User: The target is a flavoprotein domain-containing protein from Bilateria: MATRKKVLLGCTGSVATIKLPLLCEKLWEQNVDVRVVVTERAKHFLKEAELPPGTQILSDTVEWAAWQDRGDPVLHIDLVKWADVFLIAPLDANTLGKLASGICDNILTCVARAWDPMKPLLFCPAMNTKMWEHPITATQVNSSIL

The starting antibody Fv, with heavy (HC) and light (LC) chains each numbered sequentially: VH: QVQLQESGPGLVAPSQSLSITCTVSGFPLKDSTVNWVRQPPGKGLEWLGMIMARGRTAYNSALKSRLSISKDNSKSQVFLKMNSLHTDDTARYYCARSKNNYFAYWGQGTTLTVSS VL: DIVLTQSPASLSASVGETVTITCRASGNIFGSLAWYQQKQGKSPQLLVYYASVKADGVPSRFSGSGSGTQYSLKINSLQPEDFGSYYCQHTAYTAWTFGGGTKLEIK

This is the structural model for those sequences.
């Protein structure tokens, strides 16, 4: 067995986030370990009961809890070290603007800011609501971050 | 009000099969994840497995070959089946509803004794 | 699979004391840790989830903390009704596990 691929998913506040559980299920079927970081707005669209077992939803609330103990690892740094690939799907315009300007004011943008440039960072703009029916178009968009 | 109640045979002989039913009320089973947890006498808690809203299942890897979880949404029932029972399977069996992967609602549990 | 090691296995303390129970994970669980209280003869009850968020109705004297592999539950000003067993649990991966438990006895 090859080592399990570790995918970090970032989800922003878009109706396309409703389809995240289907993506997670397809990744789970392919023996991919998945963790999800969400913006506060993305929480509104996420159907957690449909997620595969062990799929963690990580938010700013969890980041705050991690920072209360001295000497404990910083959550977004641990996520960067853990993940092989970071995929932001969907990426809304607000978060795109934050990434372009270097703002890191939530767990998702802090992960993106700390992301290892030697590892893939992919994203699907929220304007493409049919991304689940097509191959990921991340190659067309990834240059806007790098 | 959310409720879960387990019912089972109480006493079963070794090598036979167990079937325990969790009857739920106060929430739609079709939209929920339900877990099974057991506790041997005087010992700690052991997660057995779950069934998700859409019917997908996941199991404790050590017990996977002997476990089966299913449900009937129309009856608001979840079923645990365990084959090839050993005396080590003597425990109190709970069903629990998870939300965000944590068990906020538990049944009272039902005791299974595996003995000759 | 992640192994959770709780300590101590048992603890005696007086009413009014502050106690701390620890849970160590064999690998990073990213704050996906819960604490349960189980009184004798009763079902477990959720105290804390996401390492530090108190469940509804849990007294303010309970607090959870930790990240990475190290987690703790603190009970300030121990009360007689706090007697029982305490379990940590992670849900970070597909094989969910509980710690071995801590039995808290009131002197």
């Amino acid at each position: 067995m090859a080592t399990r691929k570790k995918v970090l998913l970032g989800c922003t506040g878009s109706v396309a986030t409703i389809k995240l559980p289907l993506l997670c299920e397809k990744l789970w079927e392919q023996n991919v370990d998945v963790r999800v970081v969400v913006t506060e707005r993305a929480k509104h669209f996420l159907k957690e009961a449909e997620l595969p077992p062990g799929t963690q939803i990580l938010s700013d609330t969890v980041e705050w809890a991690a920072w209360q103990d001295r000497g404990d690892p910083v959550l977004h740094i641990d996520l960067v070290k853990w993940a092989d690939v970071f995929l932001i799907a969907p990426l809304d315009a607000n978060t795109l603007g934050k990434l372009a300007s270097g703002i890191c004011d939530n767990i998702l943008t802090c992960v993106a800011r700390a992301w290892d440039p030697m590892k893939p960072l992919l994203f699907c703009p929220a304007m493409n609501t049919k991304m689940w029916e097509h191959p990921i178009t991340a190659t067309q968009v990834n240059s806007s971050i790098l | 009000q959310v409720q879960l109640q387990e019912s089972g045979p109480g006493l079963v002989a070794p090598s036979q099969s167990l079937s325990i039913t969790c009857t739920v009320s106060g929430f739609p089973l079709k939209d929920s994840t339900v877990n099974w947890v057991r506790q041997p006498p005087g010992k700690g808690l052991e997660w057995l497995g779950m069934i998700m809203a859409r019917g997908r299942t996941a199991y404790n890897s050590a017990l996977k070959s002997r476990l089966s979880i299913s449900k009937d949404n129309s009856k608001s029932q979840v079923f645990l089946k365990m084959n090839s029972l050993h005396t080590d399977d003597t425990a109190r069996y709970y069903c629990a509803r998870s939300k965000n992967n944590y068990f906020a609602y538990w049944g009272q549990g039902t005791t299974l004794t595996v003995s000759s | 699979d992640i192994v959770l090691t709780q300590s101590p296995a048992s603890l005696s303390a007086s009413v009014g004391e502050t106690v701390t129970i620890t849970c160590r994970a064999s690998g990073n669980i990213f704050g996906s840790l819960a604490w349960y209280q189980q009184k004798q003869g009763k079902s477990p009850q959720l105290l804390v989830y996401y390492a530090s968020v108190k469940a509804d109705g849990v007294p303010s004297r309970f607090s959870g903390s930790g990240s990475g592999t190290q987690y703790s539950l603190k009970i300030n000003s121990l009360q007689p009704e706090d007697f029982g067993s305490y379990y940590c649990q992670h849900t970070a991966y597909t094989a969910w596990t509980f710690g071995g438990g801590t039995k808290l006895e009131i002197k």

Advisor: All structures and outcomes here are computed predictions, untested by experiment.

User: What happens with HC Ala53Gly and LC Ile29Phe?

Advisor: HC Ala53 rests against target Ala49, while LC Ile29 has no consistent target contact. The variant ranks lower than the start, which remains the baseline. Its placement on the target is too uncertain to show why.

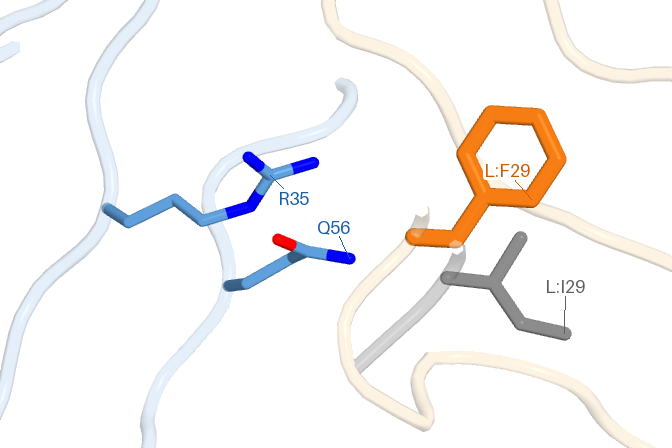
LC Ile29Phe, with the old side chain gray, the new one orange, and target Arg35 and Gln56 blue. The close-ups each come from a single predicted structure, whose polar contacts are dashed; the text counts only contacts that most of the models share.

User: And HC Arg56Asn?

Advisor: HC Arg56 lies against target Glu25 and Trp28 and forms salt bridges with Glu25 and Glu29. The predicted effect is negative, so arginine stays. No reliable pose emerges, but a short, neutral asparagine plausibly gives up both reach and charge pairing.

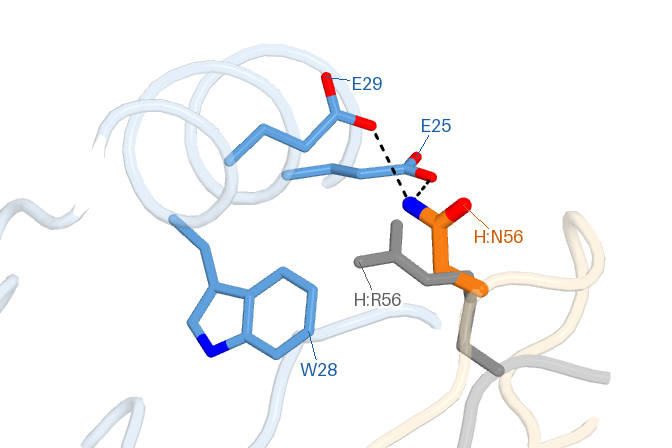
HC Arg56Asn with target Glu25, Trp28 and Glu29.

User: What about HC Asn100Lys with LC Asn28Tyr?

Advisor: HC Asn100 grazes target Glu48, and LC Asn28 has no regular partner. This pair scores below the baseline and is dropped. Without a dependable model of the complex, the cause stays open.

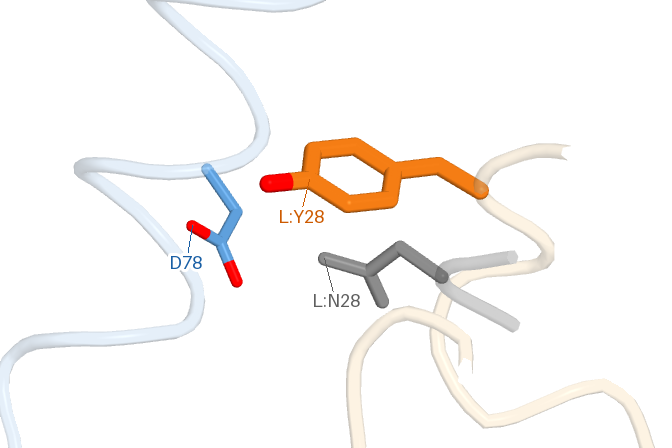
LC Asn28Tyr with target Asp78.

User: How does LC Ser52Asn fare?

Advisor: LC Ser52 just brushes target Ala65. The ranking is essentially unchanged, and the baseline stands. Asparagine only skims target Ala65 and Ala66, probably too lightly to matter.

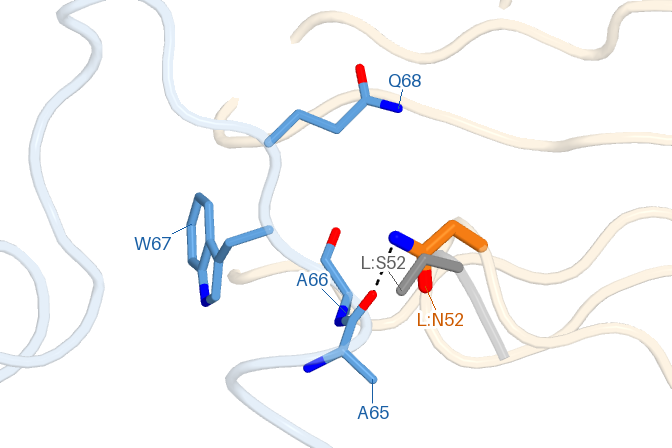
LC Ser52Asn with target Ala65, Ala66, Trp67 and Gln68.

User: And LC Ser52Gln?

Advisor: Replacing the same serine, at the edge of target Ala65, has a neutral predicted effect and is not kept. The longer glutamine does settle against target Ala66, but that small contact apparently adds little.

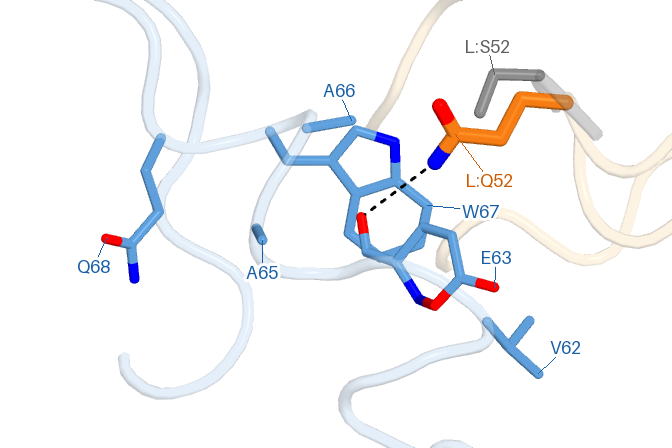
LC Ser52Gln with target residues including Val62, Ala65 and Ala66.

User: What does LC Ala92Ser do?

Advisor: LC Ala92 lightly touches target Arg35 and Gly54. The variant is predicted to bind more tightly and becomes the baseline. Serine itself only grazes target Gly54 and Gln56, but the pose shifts. HC Asn101 now meets target Gly54 and hydrogen-bonds to its backbone, and LC Tyr93 reaches target Trp28. These indirect gains may outweigh the losses, which include LC Ser32's hydrogen bond to target Gln56.

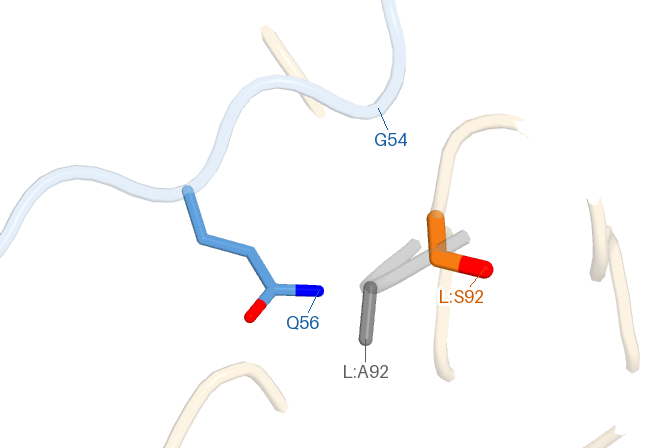
LC Ala92Ser with target Gly54 and Gln56, the old binder overlaid on the new pose.

User: What about LC Asn28Tyr with LC Phe30Asp?

Advisor: LC Asn28 now hydrogen-bonds to target Asp78, and LC Phe30 nestles against target Arg35, Asp78, Leu79 and Trp82. The pair is predicted to bind more weakly and is set aside. Aspartate gains a salt bridge to target Arg35, while tyrosine hardly reaches Asp78. The charge pair probably cannot repay the lost aromatic packing and hydrogen bond, though neither replacement is tested alone.

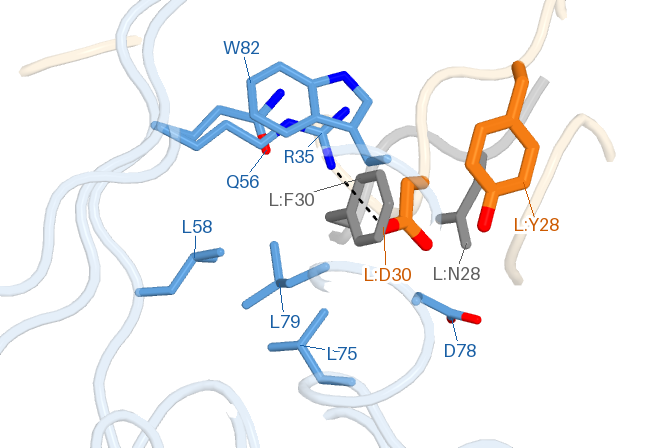
LC Phe30Asp and Asn28Tyr with target residues including Arg35, Asp78, Leu79 and Trp82.

User: And LC Tyr93Arg?

Advisor: LC Tyr93 contacts target Trp28, Asp33, Val34 and Pro53 through Thr55, hydrogen-bonding to Thr55. The variant scores about level with the baseline, which stays. Arginine hydrogen-bonds to target Asn31 and the Trp28 backbone but lies against target Arg4, whose like charge may offset those gains.

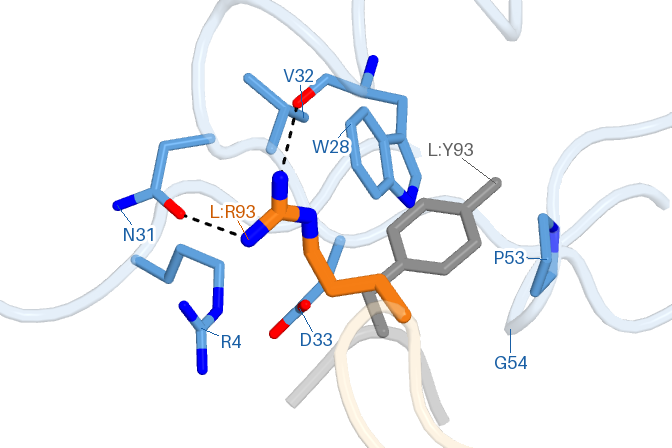
LC Tyr93Arg with target residues including Arg4, Trp28 and Asn31.

User: What if LC Gly31Tyr accompanies LC Tyr93Arg?

Advisor: LC Gly31 only brushes target Trp67, and LC Tyr93 has the contacts just described. This combination ranks higher, and both replacements carry forward. In a shifted pose, LC Tyr31 presses on target Leu75 and Asp78 and hydrogen-bonds to the latter. LC Arg93, still near target Arg4, bonds to the backbones of Trp28 and Val32. Since arginine alone makes little difference, the gain likely comes from adding tyrosine's ring and hydroxyl, possibly in cooperation with it.

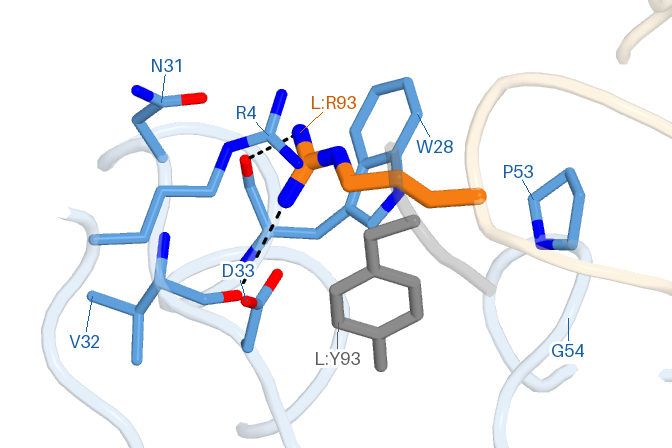
LC Tyr93Arg with target residues including Arg4, Trp28 and Val32.

User: How about HC Ala58Phe with LC Ser52Ala?

Advisor: In this baseline, HC Ala58 has no lasting contact, while LC Ser52 touches target Ala65 and hydrogen-bonds to the backbones of Ala65 and Ala66. The predicted effect is positive, making this the new baseline. Phenylalanine lies against target Trp28 and Pro53, and alanine keeps only the Ala65 packing. HC Arg56 loses its salt bridge to target Glu25. Burying more nonpolar surface may outweigh the lost polar bonds, but the two replacements' shares cannot be separated.

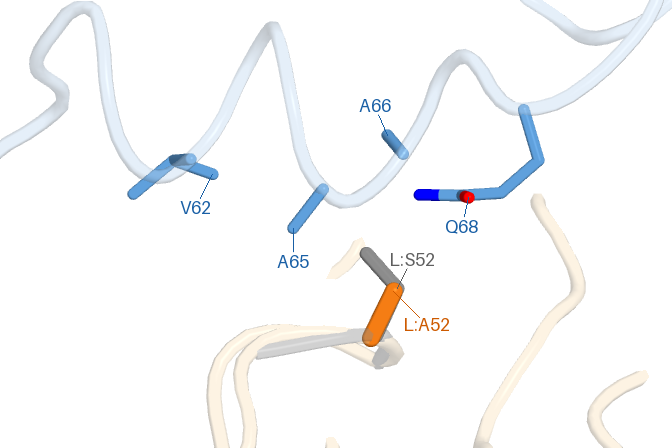
LC Ser52Ala with target Val62, Ala65, Ala66 and Gln68.

User: And HC Phe58Arg with LC Tyr50Trp?

Advisor: HC Phe58 covers target Trp28 and Pro53. LC Tyr50 fits against target Gln56, Ile57, Leu58 and Val62, hydrogen-bonding to the Ile57 backbone. The variant scores far below the baseline and is discarded. Of those target partners, arginine retains only Trp28 and tryptophan only Val62, and HC Arg54 also loses its salt bridge to target Glu50. Both aromatic sites seem to lose their fit, and either could drive the drop.

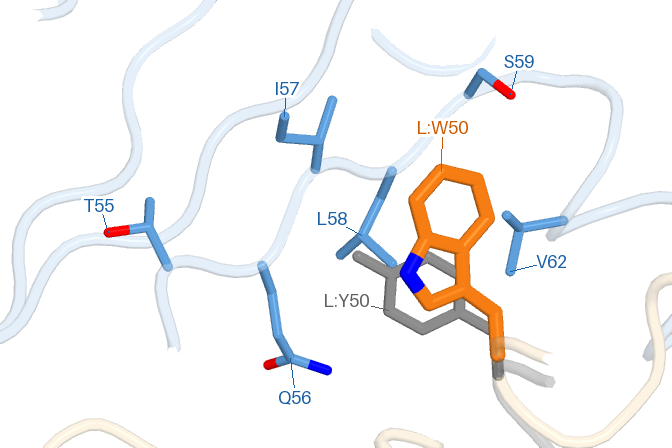
LC Tyr50Trp with target residues including Gln56, Ile57, Leu58 and Val62.

User: What does HC Ala53Val do?

Advisor: HC Ala53 now scarcely reaches target Ala49. Predicted binding is about the same, so alanine stays. Valine makes fuller contact with that residue, but a lone methyl group presumably offers little surface to bury.

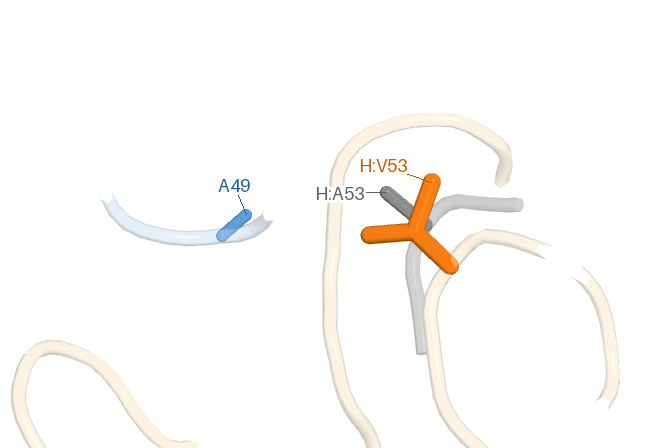
HC Ala53Val with target Ala49.

User: And HC Ser32Tyr with HC Thr33Asn?

Advisor: Both original residues skim target Ala49. The variant ranks alongside the baseline and is not adopted. Asparagine settles onto that alanine, while tyrosine still only grazes it. HC Arg54 gains packing with target Glu50 and HC Asn100 loses a hydrogen bond to target Glu48, perhaps an even trade.

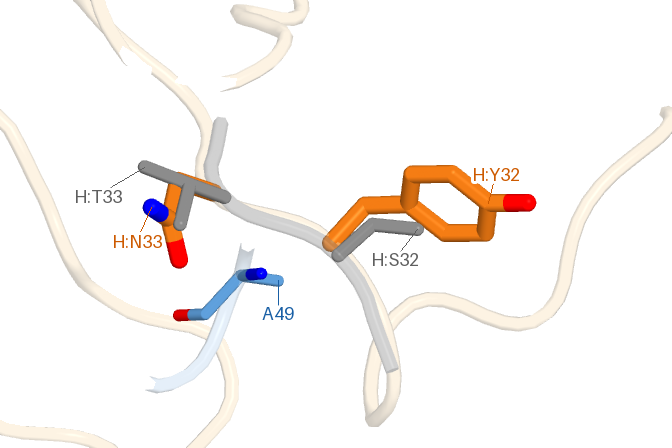
HC Thr33Asn and Ser32Tyr with target Ala49.

User: What about LC Ala52Ile with LC Val53Met?

Advisor: LC Ala52 touches target Ala65, and LC Val53 sits against target Thr61, Val62 and Ala65. The pair ranks lower, leaving the baseline in place. Isoleucine adds target Ala66, but methionine keeps only Thr61, and LC Tyr31 loses its hydrogen bond to target Asp78. Larger residues are tolerated at LC position 52 in earlier variants, so losing valine's compact fit is a plausible cause, though not an isolated one.

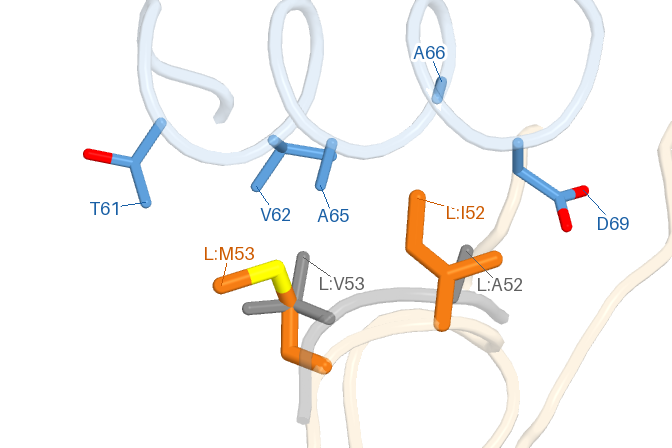
LC Ala52Ile and Val53Met with target residues including Thr61, Val62, Ala65 and Ala66.

User: Which design is best overall?

Advisor: It carries HC Ala58Phe with LC Gly31Tyr, Ser52Ala, Ala92Ser and Tyr93Arg. It ranks far higher than the start, and its interface is predicted with confidence.

Its sequence is: VH: QVQLQESGPGLVAPSQSLSITCTVSGFPLKDSTVNWVRQPPGKGLEWLGMIMARGRTFYNSALKSRLSISKDNSKSQVFLKMNSLHTDDTARYYCARSKNNYFAYWGQGTTLTVSS VL: DIVLTQSPASLSASVGETVTITCRASGNIFYSLAWYQQKQGKSPQLLVYYAAVKADGVPSRFSGSGSGTQYSLKINSLQPEDFGSYYCQHTSRTAWTFGGGTKLEIK

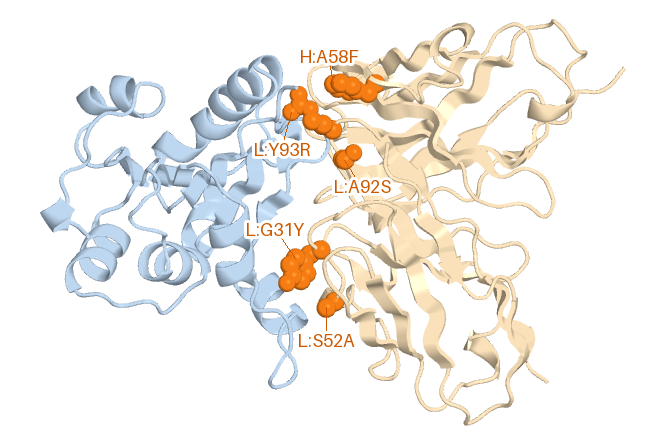
The final complex, with the target pale blue, the binder pale orange and the changed side chains as orange spheres.

User: What does this target want from a binder?

Advisor: The predictions favor well-fitted aromatic rings on three patches: HC Phe58 on target Trp28 and Pro53, LC Phe30 and Tyr31 around target Leu75 and Asp78, and LC Tyr50 along target Gln56 to Leu58. Both tyrosines also supply hydrogen bonds. Compact LC Ala52 and Val53 appear to suit the target helix around Ala65, and LC Ser92 seems to help through the pose.

In support, HC Asn101 and LC Arg93 hydrogen-bond to target backbone, HC Arg54 pairs with target Glu50, and the long HC Arg56 reaches target Trp28.

Extra packing at target Ala49 or Ala66 brings no clear predicted gain. The predictions disfavor shortening HC Arg56 to asparagine. On the evidence of paired replacements only, they also caution against charges in place of HC Phe58 or LC Phe30, tyrosine at LC position 28, and larger side chains at LC positions 50 and 53.